Mutating an antibody Fv against a Telluria blue light sensor protein

The target was a blue light sensor protein from the Telluria group, possibly a single domain of it: MSINQLVYVSQAVRKMSVDDLRDIHAQARSNNELVDVTGSLFYNGGWFLQVLEGPAPTLSKLYQKIERDPRHKNSRVLYNEPASFRTFPRWNMNMTNLDERQADKYDELVEVMEAVRANRKIGSASPAVTLLKIFKG

The starting binder was an antibody Fv: VH: DVQLQESGPSLVKPSQTLSLTCSVTGDSVSNQGWSWIRKFPGNRLEYMGYVNGLGDTEYNPSLKSRISITRDTSKNQYYLDLNSVTTEDTATYYCANLQLDYWGQGTLVTVSA VL: DIVLTQSPATLSVTPGNSVSLSCRASQSVRNFLHWYQQKSHESPRLLIKAASVLESGIPSRFSGSGSGTDFTLSINSVETEDFGMYFCQQLLEPPDTFGGGTKLEIK

Structure prediction before any mutation:
Amino acid sequence: MSINQLVYVSQAVRKMSVDDLRDIHAQARSNNELVDVTGSLFYNGGWFLQVLEGPAPTLSKLYQKIERDPRHKNSRVLYNEPASFRTFPRWNMNMTNLDERQADKYDELVEVMEAVRANRKIGSASPAVTLLKIFKG
Amino acid sequence: DVQLQESGPSLVKPSQTLSLTCSVTGDSVSNQGWSWIRKFPGNRLEYMGYVNGLGDTEYNPSLKSRISITRDTSKNQYYLDLNSVTTEDTATYYCANLQLDYWGQGTLVTVSA
Amino acid sequence: DIVLTQSPATLSVTPGNSVSLSCRASQSVRNFLHWYQQKSHESPRLLIKAASVLESGIPSRFSGSGSGTDFTLSINSVETEDFGMYFCQQLLEPPDTFGGGTKLEIK
């Protein structure tokens, strides 16, 4: 079964509540168009970073809906590659607000978010690759 | 800041293809989505479609058989082609980013025999 | 297509007074609605995002409210620079559509 992993970044237009974040993803998940999609959403300091995993045509349609949501702006794709496995197989549209987390793994994710905002690599790797490695194992 | 500039003909004959260019500065054309919008005489605005950072397009169904939006990342430009124009296509054409917070100045295109 | 009906078509106002412009959608667009200003010989200018979020650089006398089908753009104490056309736009259901506009003019 062929899937892609798509990682994108965007900026929130205002400070987001939990309900606001839920609404963004509920719109993206409408109807049967999201069958077979997994992933996770991270929020830190006015920025979103999201991983979407699923069949490439499904992700393309979903990203078109996501990028048009007026509650964020400047959406750009950081990574879009085929994969043989899912990094977030058991959670569909998981949400993590990094402003409120203190675990060591979340310290690494905050660093990823800072690199994304600065448009910089982490060592020799892109922030998207670094993100996926954090949750791989 | 992003800046956009339309260029192309101001006069096109019926049945021809209207071709416009939008030149983008201040961001890479591959980093976000880019739109075409037109304003008809009488102040009616129409969203024509867009191309996103993945190269995927979405077009207004009323134009779907006639419209093509493409991009050239090496020139940092994106394009509108509208086939088989009629006088009903006379409008001011704007390029803009997907969020419509950056617009070009607009270019009037008249379709006339 | 979702139809956006703006009213009134023309609104005459004396500078210093406050006004409200209406936009009604033919079906719910939730809060997926933007407001634009367009003055003569200029490109549209984004004022309000997502029904109520003021765009950076827009004066605080502008505000937006509403959700679902009924939306309002309010201008508190209109200034002479505010005269022009105002458009609403929905972006929930493709294709995006715009309202027919309200012309704000000096009384």
């Amino acid at each position: 079964m062929s899937i892609n992993q798509l990682v994108y970044v965007s900026q929130a237009v205002r400070k987001m509540s939990v309900d606001d974040l839920r609404d963004i993803h509920a719109q993206a998940r409408s109807n049967n168009e999201l069958v077979d999609v997994t992933g996770s959403l991270f929020y830190n300091g006015g920025w979103f970073l999201q991983v979407l995993e699923g069949p490439a045509p499904t992700l393309s349609k979903l990203y078109q809906k996501i990028e048009r949501d007026p509650r964020h702006k400047n959406s750009r794709v950081l990574y879009n590659e085929p994969a043989s496995f899912r990094t977030f197989p058991r959670w569909n549209m998981n949400m993590t607000n990094l402003d409120e987390r203190q675990a060591d793994k979340y310290d690494e994710l905050v660093e990823v978010m800072e690199a994304v905002r600065a448009n910089r690599k982490i060592g020799s790797a892109s922030p998207a690759v670094t993100l996926l490695k954090i949750f791989k194992g | 800041d992003v800046q956009l500039q339309e260029s192309g003909p101001s006069l096109v004959k019926p049945s021809q293809t209207l071709s416009l260019t939008c030149s983008v500065t201040g961001d890479s054309v591959s980093n976000q989505g880019w739109s075409w919008i037109r304003k008809f005489p009488g102040n009616r605005l129409e969203y024509m479609g867009y191309v996103n950072g993945l190269g995927d397009t979405e077009y207004n169904p009323s134009l779907k058989s006639r419209i093509s939006i493409t991009r050239d990342t090496s020139k940092n430009q994106y394009y509108l082609d509208l086939n088989s124009v009629t006088t009903e296509d006379t409008a001011t054409y704007y390029c803009a980013n997907l969020q419509l917070d950056y617009w070009g100045q607009g270019t009037l295109v008249t379709v006339s025999a | 297509d979702i139809v956006l009906t703006q009213s009134p078509a023309t609104l005459s106002v004396t500078p210093g007074n406050s006004v409200s412009l209406s936009c009604r959608a033919s079906q719910s667009v939730r809060n997926f609605l933007h407001w634009y200003q367009q003055k003569s010989h200029e490109s549209p200018r984004l004022l309000i995002k997502a029904a109520s979020v003021l765009e950076s650089g827009i004066p605080s006398r502008f505000s937006g409210s509403g959700s679902g089908t009924d939306f309002t753009l309010s201008i508190n104490s209109v200034e002479t620079e505010d005269f022009g056309m105002y458009f609403c736009q929905q972006l929930l259901e493709p294709p995006d559509t715009f309202g027919g506009g309200t012309k704000l003019e000096i009384k």

The site examined here comprised a helical face bearing S60, Y63, Q64, E67 and R68, a loop from D69 to S75, and a strand running on through R76, V77 and L78, with L6, V13, Q27 and N80 nearby. Target residues carry no prefix, while H: and L: mark the binder's heavy and light chains, each numbered sequentially rather than by an antibody scheme.

All structures and binding effects were computed, not measured. Each mutant was built on and compared with the best design so far, called the reference. Initially this was the starting Fv, which could not be placed reliably on the target.

1. H:Y50T + L:N31P + L:L91Y was disfavored by the calculation. The mutations lay in CDR-H2, CDR-L1 and CDR-L3, respectively. Neither parent nor mutant had a trustworthy binding mode, so there were no contacts to interpret and no way to apportion the loss. The starting Fv remained the reference.

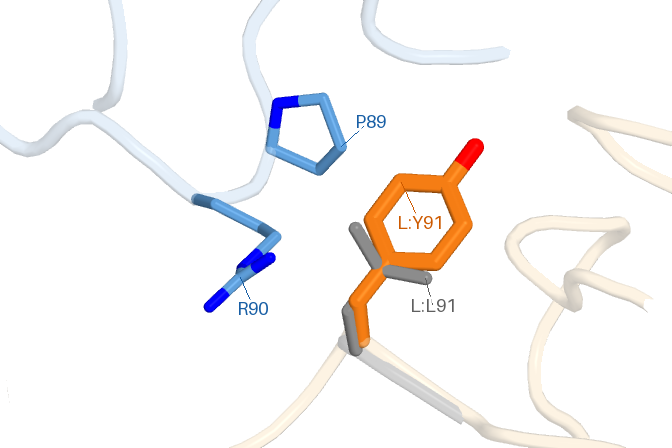
L:L91Y near target P89 and R90, with the old binder laid onto the new pose; in all close-ups the old side chain is gray, the new one orange and the target's residues blue. In every panel, a dashed line is a polar contact in that particular model; the text counts only contacts that most of the models share.

2. H:N31Q gave a large predicted gain and became the reference. The complex now had a defined pose, in which this CDR-H1 glutamine lay against R76 and hydrogen-bonded to the backbone of V77 through both its main chain and its side chain. Glutamine carries the same amide as asparagine, one methylene farther out, and that reach probably let it meet the exposed backbone of the strand.

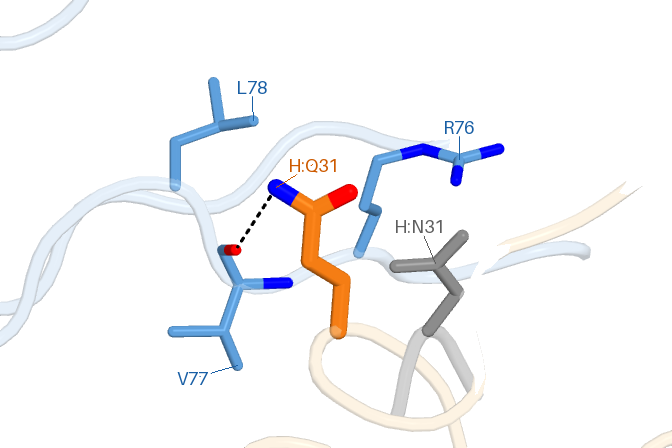
H:N31Q with target R76, V77 and L78.

3. H:Q32K, at the next CDR-H1 position, was predicted to bind better and was carried forward. Lysine rested against R76 as glutamine had, but brought a positive charge close to the arginine. The salt bridge from H:D27 to R76 also disappeared, as did a hydrogen bond from H:Q99 to the E67 backbone. These changes looked unfavorable and did not explain the gain.

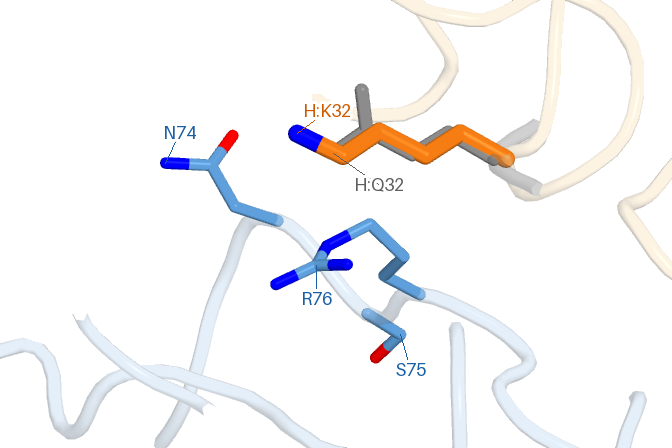
H:Q32K with target N74, S75 and R76.

4. H:G53Y came out far behind in the prediction. The CDR-H2 glycine had only grazed V77, and with tyrosine there the Fv could no longer be placed with confidence. Most likely the ring had no room so close to the target, or the loop needed a backbone conformation that glycine adopts easily. The glycine stayed.

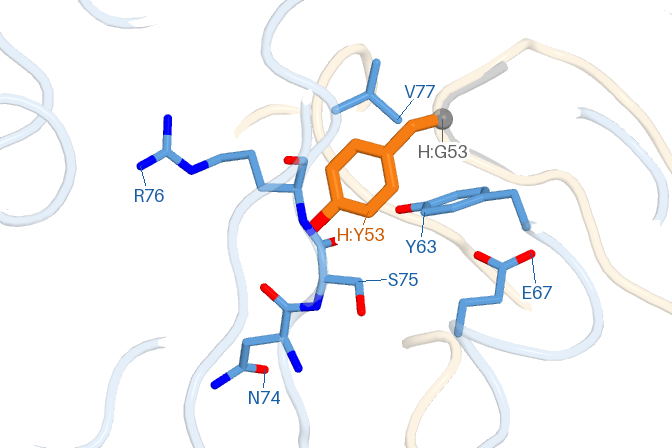
H:G53Y laid onto the earlier design's pose, with target Y63, E67, N74, S75, R76 and V77.

5. With H:Q31F, predicted affinity was lower. Phenylalanine packed against R76 and V77 and kept the main-chain hydrogen bond, but a phenyl ring could not replace the bond from the glutamine amide to the V77 backbone. This suggested that polar pairing was worth more here than extra nonpolar contact, and glutamine was retained.

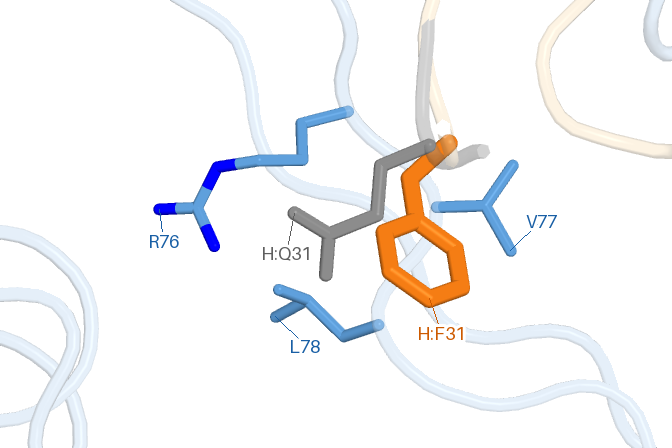
H:Q31F with target R76, V77 and L78.

6. H:D56I left predicted affinity essentially unchanged. In CDR-H2, the aspartate's hydrogen bond to S60 gave way to isoleucine packing on the same residue, while H:Y50 switched its hydrogen bond from E67 to Q64. This part of the helix seemed to accept either a polar or a nonpolar partner. The reference did not change.

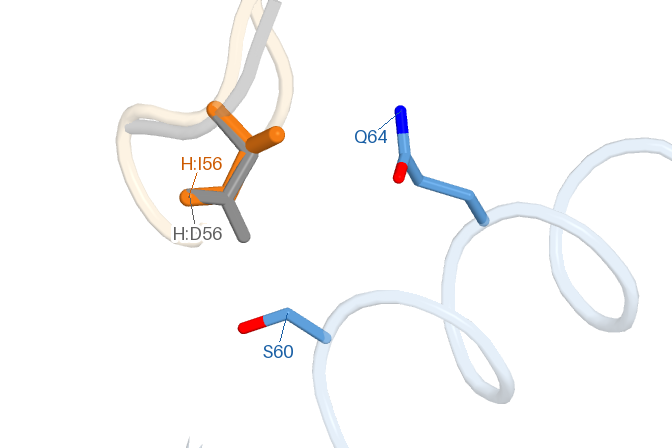
H:D56I with target S60 and Q64.

7. H:L98M produced a predicted loss and was dropped. Both side chains packed against E67 from CDR-H3, but the mutant lacked the hydrogen bond between H:Y50 and E67. Branched leucine may have held the glutamate in place better than the more flexible methionine.

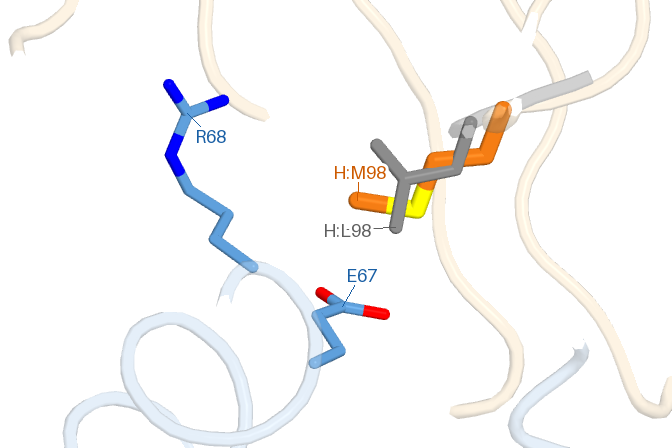
H:L98M with target E67 and R68.

8. H:L54H was strongly disfavored by the calculation. The CDR-H2 leucine had nestled among L6, Y63, V77 and N80, a largely hydrophobic patch where helix met sheet. With histidine, no reliable pose remained. A flat, polar imidazole was presumably a poor fit for that patch and costly to bury, so leucine was kept.

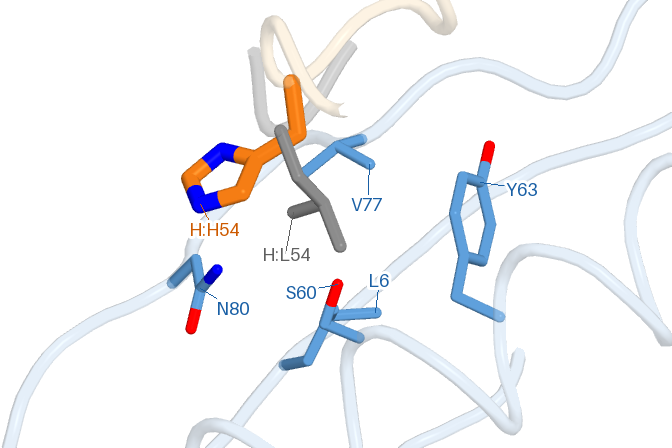
H:L54H with target L6, S60, Y63, V77 and N80.

9. H:Y50W was predicted to bind worse and was set aside. Tyrosine had hydrogen-bonded to E67 and leaned on R68, whereas tryptophan did neither and packed against Q64. The larger indole, lacking the hydroxyl, apparently could not sit in the same way along the helix.

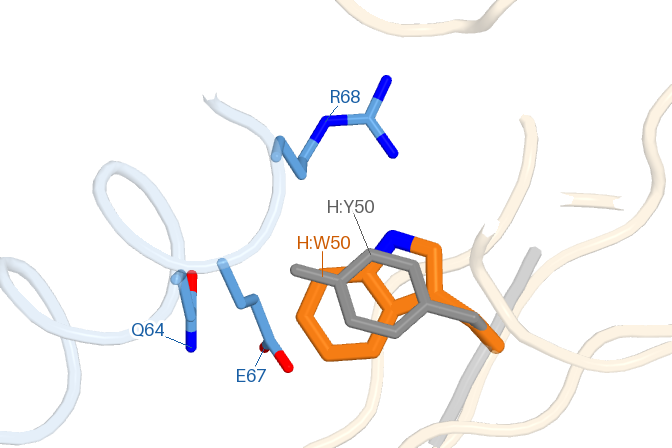
H:Y50W with target Q64, E67 and R68.

10. H:Y50L + H:T57I + L:P94L came out level with the reference in the prediction and was not adopted. H:L50 lost the bond to E67 and only brushed R68, and position H:57 lost its backbone hydrogen bond to Q64. In CDR-L3, however, L:L94 packed against R68, which proline had scarcely reached. The H:G53 backbone gained a bond to E67, H:E58 gained one to Q64, and H:L54 reached S60, although H:Q99 left K73. Gains and losses may have cancelled; in this combination, at least, H:Y50 was replaceable.

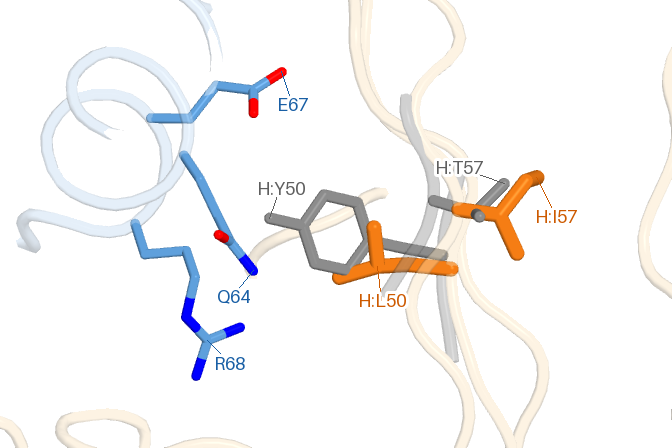
H:Y50L and H:T57I with target Q64, E67 and R68.

11. H:L98S caused a large predicted loss, and leucine stayed. Serine hardly reached E67. H:N52 lost both its packing and its hydrogen bond with that glutamate, and the H:Q31 side chain let go of V77. New bonds to E67 from the backbones of H:G33 and H:G53, and from H:Q99 to the E67 backbone, did not compensate. Together with the methionine result, this suggested that both the bulk and the shape of leucine mattered.

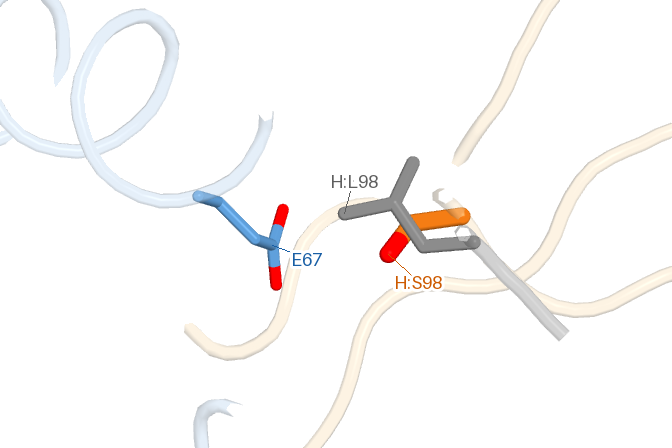
H:L98S with target E67.

12. For H:N97G + L:R30W + L:F32L, predicted affinity fell, so none was kept. The local changes were small: glycine gave up a marginal CDR-H3 contact with N74, while in CDR-L1 tryptophan skimmed Q27 as arginine had and leucine still packed on P70. Elsewhere, H:D27 regained its salt bridge to R76 and H:K32 bonded to N74. The H:Q31 side chain, however, traded the V77 backbone for R76, and the bonds from H:Y50 to E67 and from the L:L91 backbone to R68 were lost. That rearrangement may have accounted for the loss, but no single mutation could be blamed.

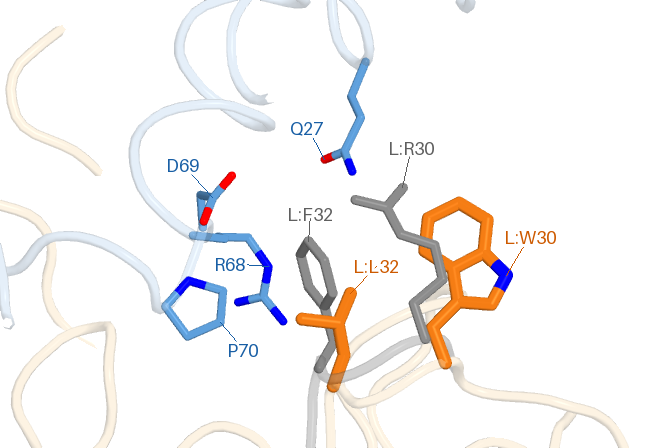
L:F32L and L:R30W with target Q27, R68, D69 and P70.

13. L:F32E came out behind in the prediction and was discarded. Glutamate still touched P70, so the contacts alone did not explain the result. Aromatic rings generally stack well on proline, and a carboxylate was probably a poorer partner, particularly with the acidic D69 next door.

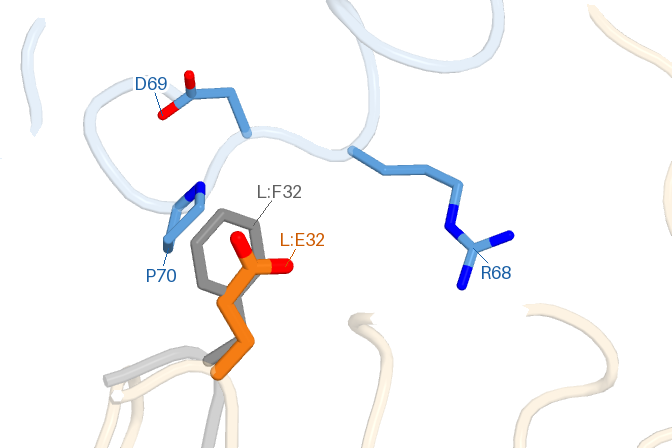
L:F32E with target R68, D69 and P70.

14. H:D56I + H:E58G + L:P94L was favored by the calculation and became the reference. H:I56 packed on Q64 in place of the aspartate's bond to S60, H:G58 gave up faint contacts with Q64 and R68, and L:L94 stayed at the fringe of R68. H:Y50 again switched from E67 to Q64, while H:Q99 left K73 and gained hydrogen bonds to the backbone of E67 and R68. Removing acidic side chains from CDR-H2 may have let the Fv settle better near E67. However, H:D56I alone had been neutral and neither other mutation was tested singly, so the gain belonged to the set.

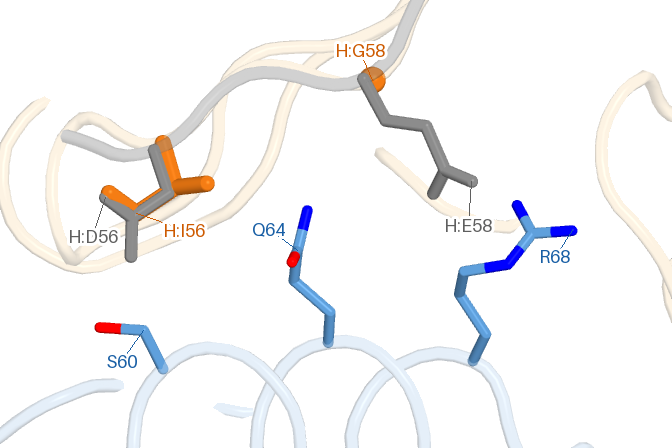
H:D56I and H:E58G with target S60, Q64 and R68.

15. H:L98M, now on this new reference, was again predicted to bind worse and was not kept. Methionine still packed on E67, but the neighboring H:Q99 lost its hydrogen bonds to the backbone of R68, D69 and H72 and returned to K73. Added contacts from H:N52 to Y63 and from the H:T57 backbone to Q64 did not make up for this. In both backgrounds, methionine seemed to preserve the local packing while disturbing the polar contacts around it.

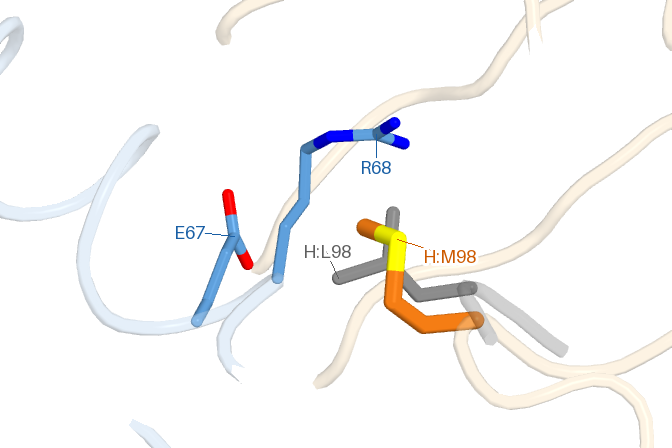
H:L98M with target E67 and R68.

The best design was mutant 14, carrying H:N31Q + H:Q32K + H:D56I + H:E58G + L:P94L. It had a confidently modelled interface and was predicted to bind far better than the starting Fv: VH: DVQLQESGPSLVKPSQTLSLTCSVTGDSVSQKGWSWIRKFPGNRLEYMGYVNGLGITGYNPSLKSRISITRDTSKNQYYLDLNSVTTEDTATYYCANLQLDYWGQGTLVTVSA VL: DIVLTQSPATLSVTPGNSVSLSCRASQSVRNFLHWYQQKSHESPRLLIKAASVLESGIPSRFSGSGSGTDFTLSINSVETEDFGMYFCQQLLELPDTFGGGTKLEIK

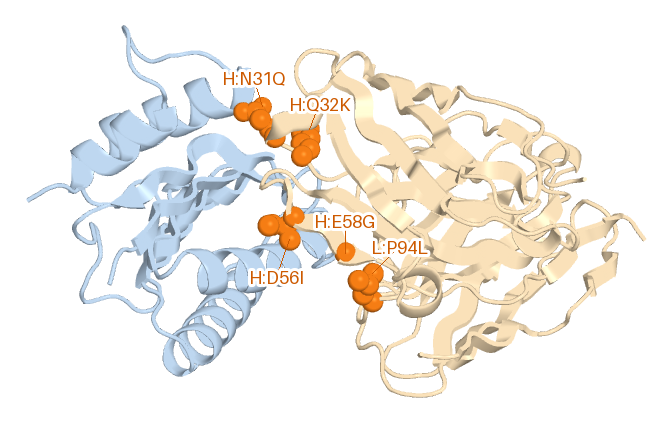
The final complex, with the target pale blue, the binder pale orange and the side chains that differ from the start as orange spheres.

Taken together, the predictions favored a binder that paired with exposed target backbone and placed leucines at well-fitted packing sites. They preferred glutamine at H:31 to reach the V77 backbone, leucine at H:54 for the patch around L6 and Y63, leucine at H:98 against E67, and glycine at H:53. Lysine was preferred to glutamine at H:32, for reasons that remained unclear. Along the helix, H:Y50 beat tryptophan and L:F32 beat glutamate on the adjoining P70, while H:I56, H:G58 and L:L94 were favored as a group.

The final model also had H:Q99 bonding to the backbone of E67, R68, D69 and H72, H:N52 bonding to E67, L:D96 and the L:L91 backbone holding R68, L:A50 on P70, and L:K49 and L:V53 on V13, though none of these was probed by a single mutation. The calculations argued most strongly against a bulky ring at H:53, a polar ring at H:54 and a small polar side chain at H:98, and also against methionine at H:98 or giving up the amide at H:31.